A nanobody against Entomospira thioredoxin

The starting design was a single-domain antibody that sat along a strand of its target, thioredoxin from Entomospira. Every structure and binding effect described here was predicted by computer, and none was measured in a laboratory.

Target: MVKHLTKETFQAAIDEDKLTMVDFWAEWCGPCRMLGPVLDDIAKTMSDKVSVCKVNTDLEQELAMRYNISSIPCVIYFRKGEALRASLGFKPKENFVKEIDELLGK

Starting binder: QVQLQESGGGLVQAGGSLRLSCAASGSISSFDRLGWYRQAPGKQRELVAVILDRITLYADSVKGRFTISRDNAKNTVYLQMDSLRPEDTAVYYCNAGRFSRLDSRYWGQGTQVTVSS

A model of the two together, with the target as the first chain:
């Protein structure tokens, strides 16, 4: 299931041992809305490999500014508090599957 | 394998500045991730500033005061720390890696930064 993060829950989510991908998005962003179903599918089919989270940049402007997010959609991968990789713009599922597998050493 | 060595730490009064350097024994141009993390006594390691390809991330507590940069010609990553506060006291670690393997990450041994009031 996709988790929606706030400034209060963000740090705990990225500190987890499991690979976590965080989508920074906004309702006005067309490509972000296209990405939603892709991320939902990943959350359902790859739950053993990755946790899928989202941050609404309009509701969490402090988080977006904190991480200098200047272009959305922006997906950032975290593990154990470390920022590992970023993926900018809309991409189909196979791109994210490749990124996830590369980060997990496949 | 690449070795990372931090330098530039030390004792500084609150409001002061320090510039940390992280020298790599090999080319950093091939790394997708370069960053600084810190650990204060009794606390978990936390992100300070990280370059991820074309994106730069800062912890909320340092945004506007710290600047990360890289110089590929010198194989060095820098952290410019301005307006230092006692809360910035920690061991600062340089980190580098590639997107293709999590356990291919490289860490320096750390440099102590102490900010007195």
């Amino acid at each position: 299931m996709v988790k929606h993060l706030t400034k209060e829950t963000f740090q705990a989510a990225i500190d987890e041992d499991k690979l976590t991908m965080v989508d920074f998005w906004a309702e006005w962003c067309g490509p972000c809305r296209m990405l939603g179903p892709v991320l939902d599918d990943i959350a359902k089919t790859m739950s053993d490999k990755v946790s899928v989270c989202k941050v609404n940049t309009d509701l969490e402007q402090e988080l977006a500014m904190r991480y200098n997010i200047s272009s959305i959609p922006c997906v950032i991968y975290f593990r154990k508090g470390e920022a590992l990789r970023a993926s900018l713009g809309f991409k189909p599922k196979e791109n994210f599957v490749k990124e996830i597998d590369e980060l997990l050493g496949k | 394998q690449v070795q990372l060595q931090e330098s530039g730490g030390g004792l500084v009064q609150a409001g002061g500045s320090l510039r940390l350097s992280c020298a790599a024994s090999g080319s950093i141009s091939s790394f997708d991730r370069l960053g600084w993390y810190r650990q204060a006594p009794g606390k978990q390691r936390e992100l300070v500033a990280v370059i991820l390809d074309r994106i730069t991330l800062y912890a909320d507590s340092v945004k506007g005061r710290f600047t990360i940069s890289r110089d590929n010609a010198k194989n060095t990553v820098y952290l410019q720390m301005d307006s230092l506060r006692p809360e910035d006291t920690a061991v600062y670690y340089c980190n580098a890696g590639r997107f293709s393997r999590l356990d291919s990450r490289y860490w320096g041994q750390g440099t102590q930064v102490t900010v007195s009031s």

Numbering runs sequentially along each chain, without an antibody scheme. The binder's Arg33, Tyr37 and Leu52 covered the target strand from Glu82 to Ala86, with Trp107 and Arg105 also meeting Glu82. In CDR2, Ile55 reached the target's Ala86 and Leu88, and Leu57 its Tyr67 and Ile76. In CDR3, Phe99 and Leu102 rested on target Leu84 and nearby residues.

Step 1. The predicted grip of the L52R/F99V variant on the target loosened, and no reliable pose emerged. The binder's Leu52 had covered target Ala83 through Ala86, while its Phe99 lay on Leu84 and Arg85. A positive charge on that largely nonpolar patch, or the loss of the aromatic ring, could have been responsible. The starting design remained the current lead.

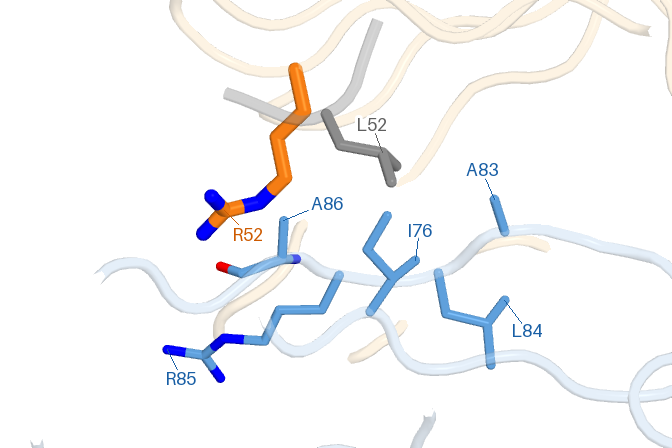
L52R overlaid near target Ala83 to Ala86, with the old side chain gray, the new one orange and target residues blue. Here and below, any dashes link polar atoms that lie close in one sampled model; a bond that most other predictions lack is treated as absent in the text.

Step 2. For the binder carrying S100R/R105S, predicted association was favored over the current lead. In CDR3, Ser105 replaced the arginine's salt bridge to target Glu82 with a hydrogen bond. Position 100 only grazed the target before and after, and the binder's Ile55 lost target Ala86. These contacts did not explain the gain, but both mutations were carried forward.

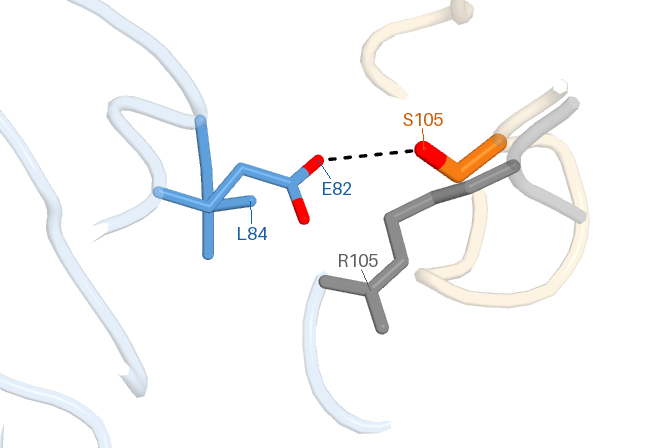
R105S with target Glu82 and Leu84.

Step 3. In the R33W/S105R variant, modelled recognition was far poorer than in the current lead, with no dependable pose. The binder's Arg33, in CDR1, had been lying on target Leu84 and forming a salt bridge with Glu82. Tryptophan could not supply that charge, though the simultaneous loss of Ser105 left the cause uncertain.

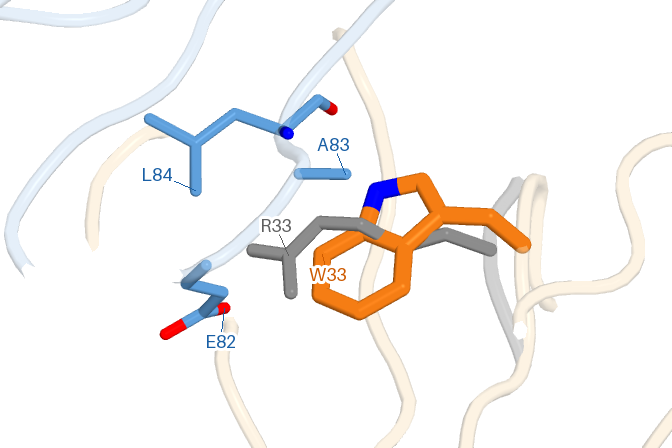
R33W overlaid near target Glu82, Ala83 and Leu84.

Step 4. Per the model, binding after T56R/S105N moved sharply downward, and the binder found no settled position. Its Thr56, in CDR2, had only brushed target Tyr67 and Asn68, while Ser105 had bonded to Glu82. Both replacements were larger, and either may have fitted badly.

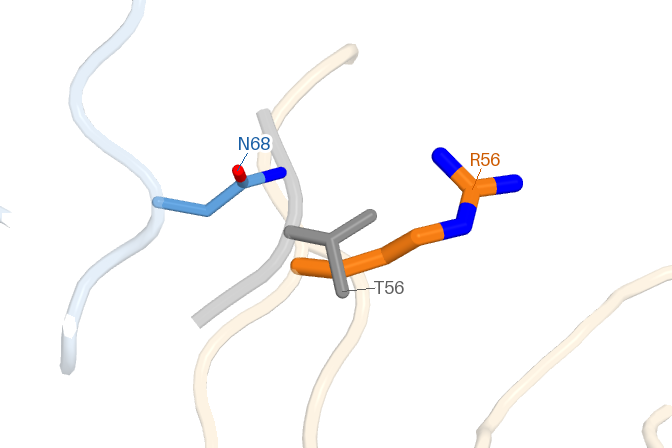
T56R with target Asn68.

Step 5. The computed grip of the L52A variant loosened greatly, leaving no convincing pose. In the current lead, the binder's Leu52 rested on target Ala83 and Leu84. This mutation stood alone, and the likely reading was that a methyl group could not cover the patch as leucine had.

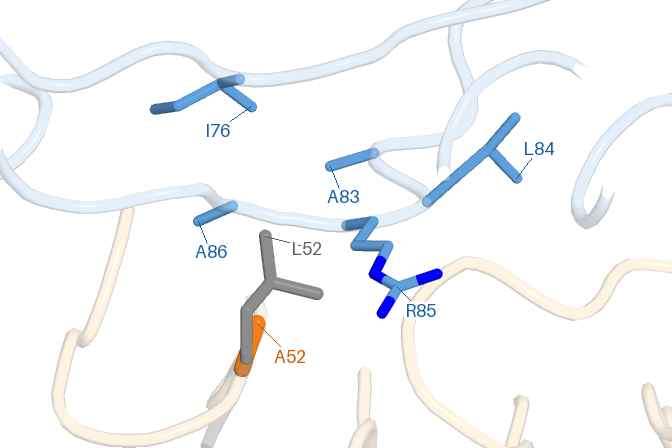
L52A overlaid near target Ile76 and Ala83 to Ala86.

Step 6. With I55T/S105K, predicted association was strongly disfavored relative to the current lead, and the pose was unresolved. Threonine put a hydroxyl where the binder's Ile55 had touched target Leu88. Lysine could in principle have paired with target Glu82, but that prospect did not make up for the two changes.

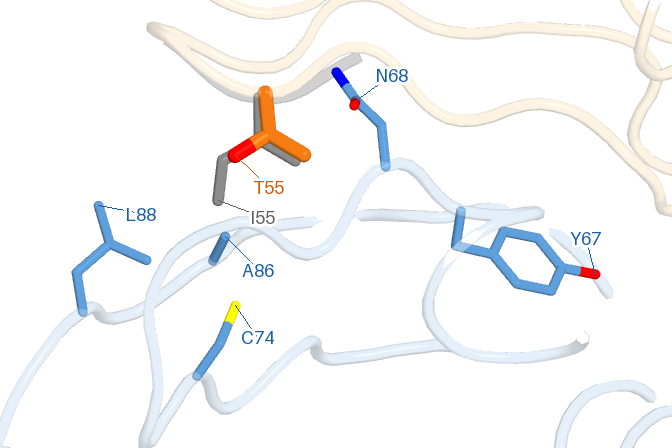
I55T overlaid near target Tyr67, Ala86 and Leu88.

Step 7. In the L57I variant, modelled recognition was about equal to that of the current lead. The binder's Leu57 had touched target Tyr67 and Ile76, and isoleucine kept only Tyr67. The Ile76 contact therefore seemed dispensable from this position. The lead was unchanged.

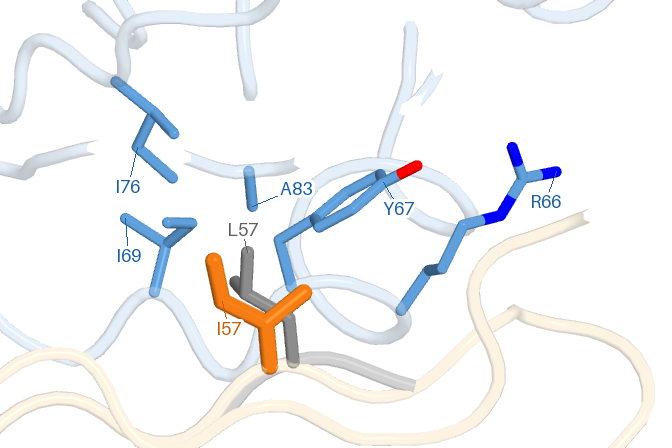
L57I with target Arg66, Tyr67 and Ile76.

Step 8. Computed binding after I55L moved neither up nor down to any clear degree. The binder's side chain traded target Leu88 for Ile76, apparently one nonpolar partner for an equivalent one. The mutation was not kept.

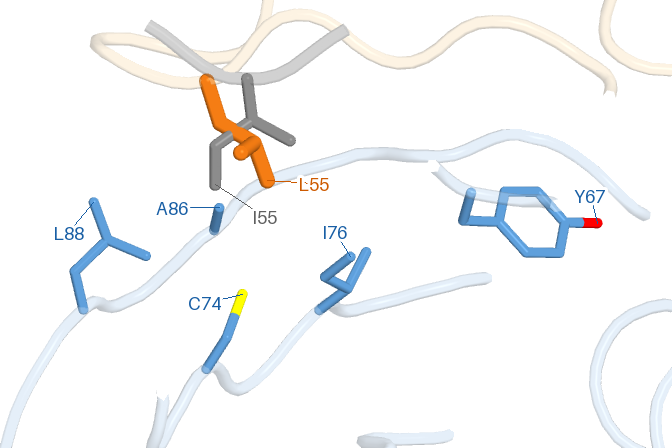
I55L with target Ile76, Ala86 and Leu88.

Step 9. The predicted grip of the D32N/L57P variant tightened greatly, and it became the current lead. In CDR1, Asp32 had made no steady contact, whereas Asn32 hydrogen-bonded to the backbone of target Leu84. An amide can donate a hydrogen bond, which a carboxylate cannot. Pro57 kept target Tyr67, gave up Ile76, and may have stiffened CDR2. The binder's Leu52 gained target Ala86, and its Asp53 settled against Arg85 and bonded to the Ala86 backbone. Its Ile55 and Phe99 released Leu88 and Leu84, respectively. Closer engagement of the strand plausibly helped, though neither mutation could be credited alone.

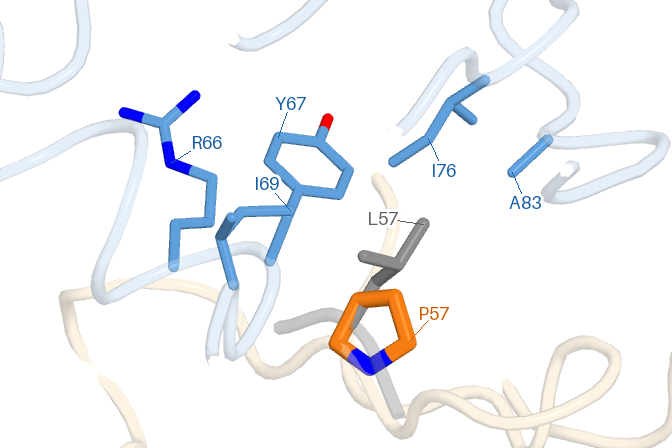
L57P with target Arg66, Tyr67 and Ile76.

Step 10. For the binder carrying D103T/S105R, modelled association was heavily disfavored, and no trustworthy pose remained. The binder's Asp103, in CDR3, had formed a salt bridge with target Arg79, which neutral threonine could not maintain. Ser105 and its bond to target Glu82 went too, so the blame could not be divided.

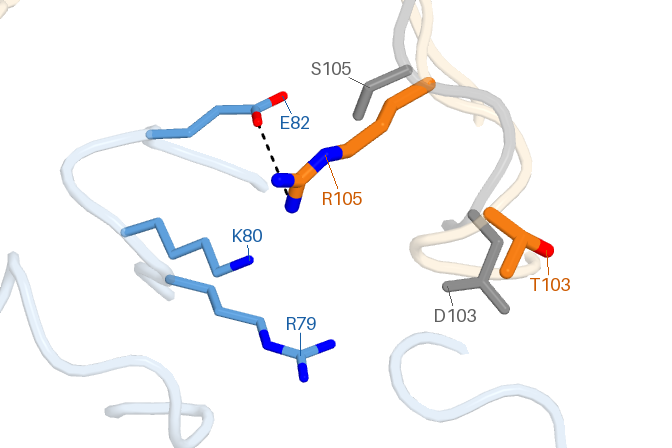
D103T/S105R with target Arg79, Lys80 and Glu82.

Step 11. In the R54P/R100N variant, predicted recognition was much poorer than in the current lead. In CDR2, Pro54 kept the arginine's contact with target Leu88 and added Ala86, while position 100 stayed peripheral. However, the binder's Asn32 and Asp53 lost their hydrogen bonds to the target backbone, and Asp53 left Arg85. Proline may have bent the loop out of register with the strand.

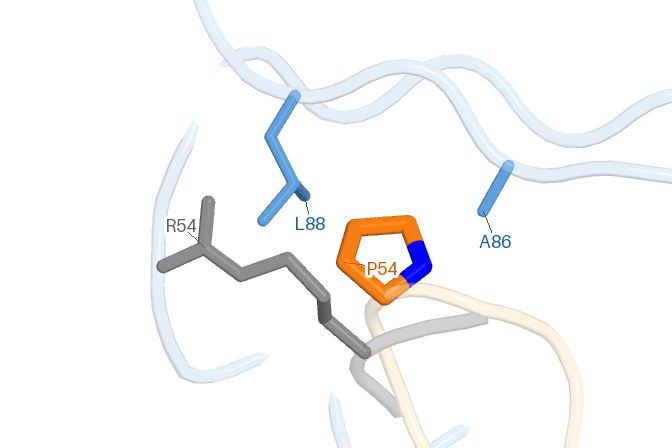
R54P with target Ala86 and Leu88.

Step 12. Per the model, binding after D53E/D103L fell steeply, with no credible pose. The binder's Asp53 had fitted against target Arg85 and Ala86, bonding to the latter's backbone. Glutamate kept the charge but may have reached too far, while leucine removed the salt bridge to target Arg79. Either could have sufficed.

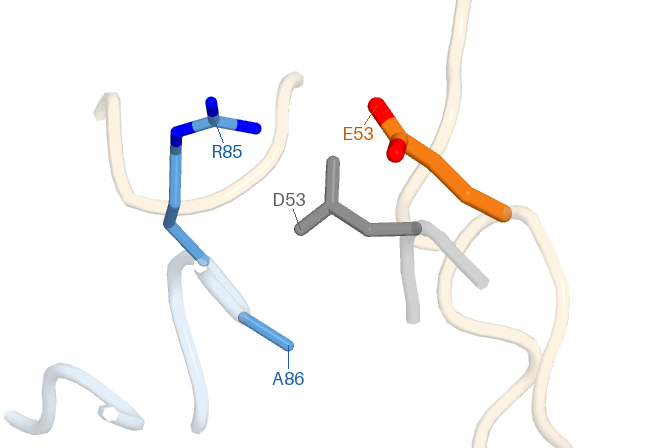
D53E overlaid near target Arg85 and Ala86.

Step 13. The computed grip of the L102P variant tightened markedly, making it the current lead. The binder's Leu102 had rested on target Leu103, whereas proline barely reached target Glu102 and Gly105. Instead, the binder's neighboring Asp103 took up the contact with target Leu103. The benefit probably came from shaping CDR3, since proline restricts the backbone.

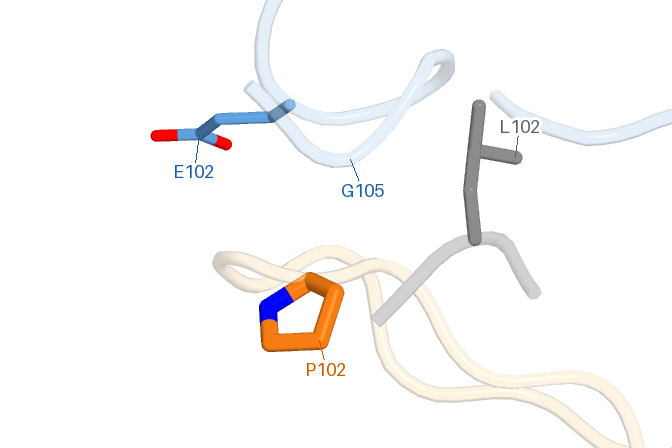
L102P overlaid near target Glu102 and Gly105.

Step 14. With R101Y, predicted association was disfavored relative to the current lead. The binder's Arg101 had lain against target Lys106 and hydrogen-bonded to its backbone. Tyrosine touched Gly105 and Lys106 but made no such bond, and the binder's Asp53 lost its packing on target Ala86. Aromatic contact seemed a poor exchange for the polar one.

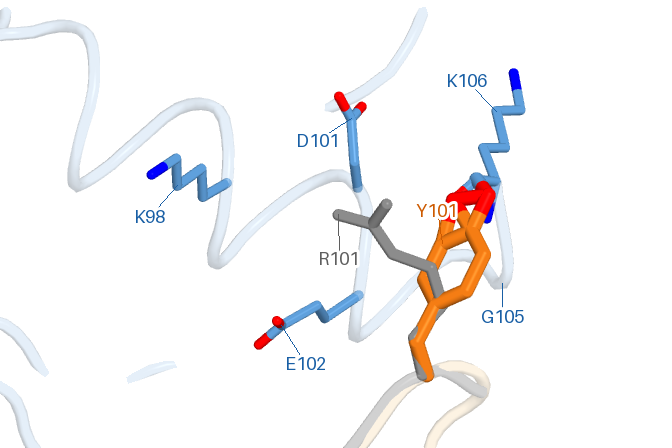
R101Y with target Glu102, Gly105 and Lys106.

Step 15. In the N32K/P57W variant, modelled recognition was far poorer, and the pose became uncertain. Lysine replaced the binder amide that had bonded to the backbone of target Leu84. Tryptophan put a large ring where compact Pro57 had met target Tyr67. Crowding at either site was plausible.

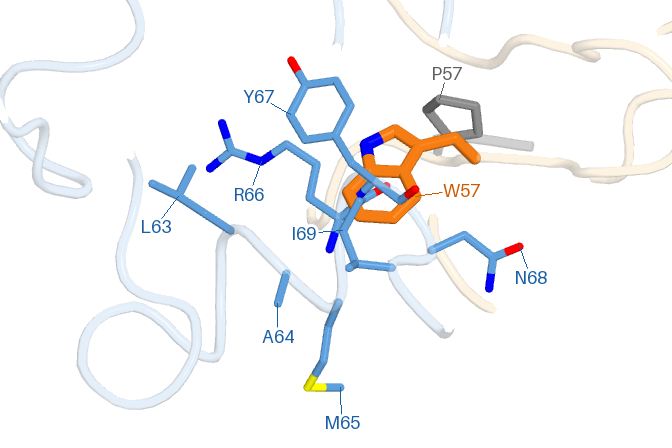
P57W overlaid near target Arg66, Tyr67 and Asn68.

Step 16. Computed binding after L52F dropped a long way, and no stable placement was found. The binder's Leu52 had spanned target Ala83 through Ala86. Phenylalanine was also nonpolar, but larger and flatter. Taken with the alanine result, this suggested a space closely matched to leucine.

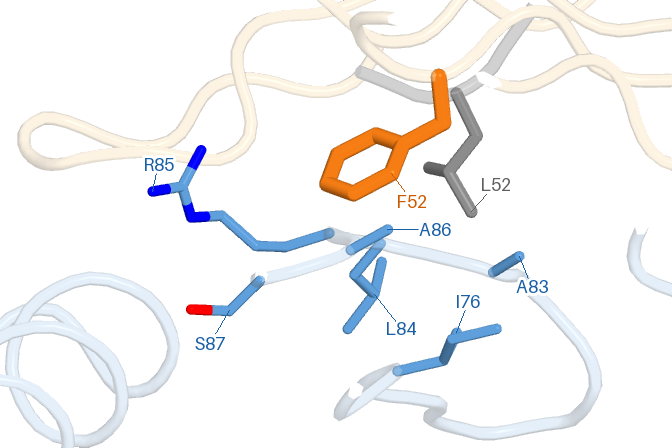
L52F overlaid near target Ile76 and Ala83 to Ser87.

Step 17. The predicted grip of the N32D/L52I variant loosened severely, again without a reliable pose. Aspartate removed the binder's amide donor to the target Leu84 backbone, and isoleucine moved the branch point of the side chain covering Ala83 through Ala86. Earlier leads had held a pose with Asp32, which cast some suspicion on isoleucine without isolating it.

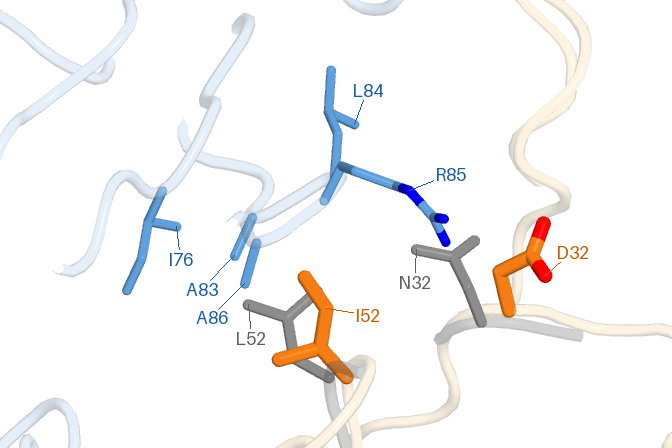
N32D/L52I with target Ile76 and Ala83 to Ala86.

Step 18. For the binder carrying P102W, modelled association was strongly disfavored. Where proline had hardly touched the target, tryptophan lay on its Arg79 and made a backbone hydrogen bond with its Leu103. The binder's Ile55 also regained target Leu88. But its Asp53 lost the Arg85 salt bridge and Ala86 packing, and its Asp60 lost the Arg66 salt bridge. Local gains apparently came at the expense of the wider fit.

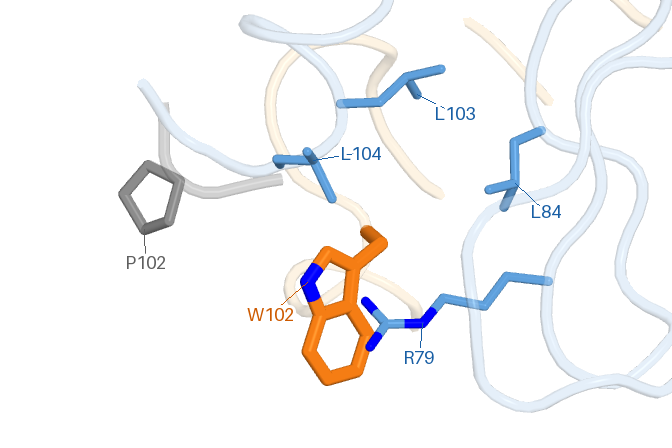
P102W overlaid near target Arg79, Leu84 and Leu103.

Step 19. In the R54N/I55V variant, predicted recognition was poorer than in the current lead. The binder's Asn54 still met target Leu88, but Val55 only skimmed the surface where isoleucine had rested on target Ile76 and Ala86. The binder's Asp103 also lost its salt bridge to target Arg79. Valine may have been too short, though it was not tested alone.

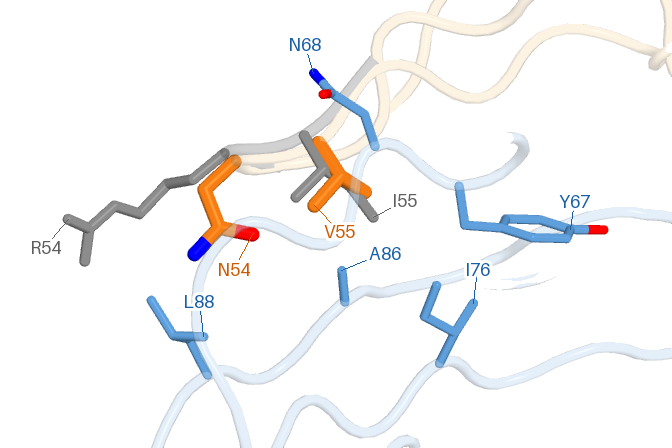
R54N/I55V with target Tyr67, Ile76, Ala86 and Leu88.

The best design overall was the lead from step 13, carrying D32N/L57P/S100R/L102P/R105S. It was predicted to bind far better than the start, with a confidently modelled interface.

Final binder: QVQLQESGGGLVQAGGSLRLSCAASGSISSFNRLGWYRQAPGKQRELVAVILDRITPYADSVKGRFTISRDNAKNTVYLQMDSLRPEDTAVYYCNAGRFRRPDSSYWGQGTQVTVSS

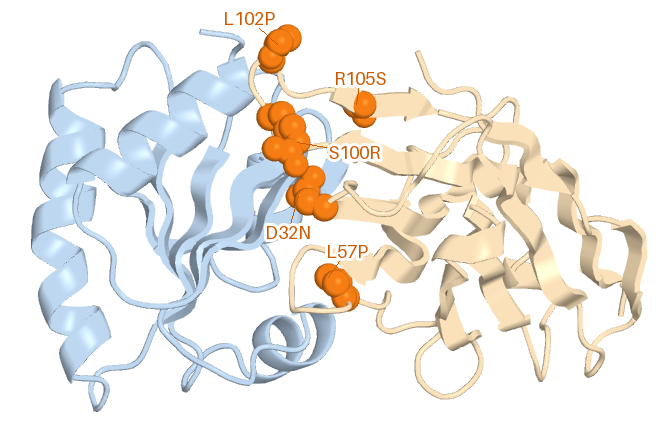
The final complex, with the target pale blue, the binder pale orange and side chains that differ from the start as orange spheres.

The predictions favored a binder fitted closely to the target strand from Glu82 to Ala86. Leucine at binder position 52 covered it, with Asn32 and Asp53 bonding to its backbone. Binder Arg33 and Ser105 engaged Glu82, supported by Tyr37, Asn95 and Trp107. Around this core, binder Asp53, Asp60 and Asp103 paired with target Arg85, Arg66 and Arg79, respectively, though their individual worth was not isolated.

At the edges, the predictions favored isoleucine or leucine at binder position 55, a modest nonpolar residue at 57 against target Tyr67, arginine at 101 and proline at 102. They argued against resizing Leu52 or putting large aromatics at 101 and 102. Every variant that replaced Ser105 also fared badly, although always alongside another mutation. Above all, they disfavored new local contacts that cost the binder its backbone hydrogen bonds and salt bridges.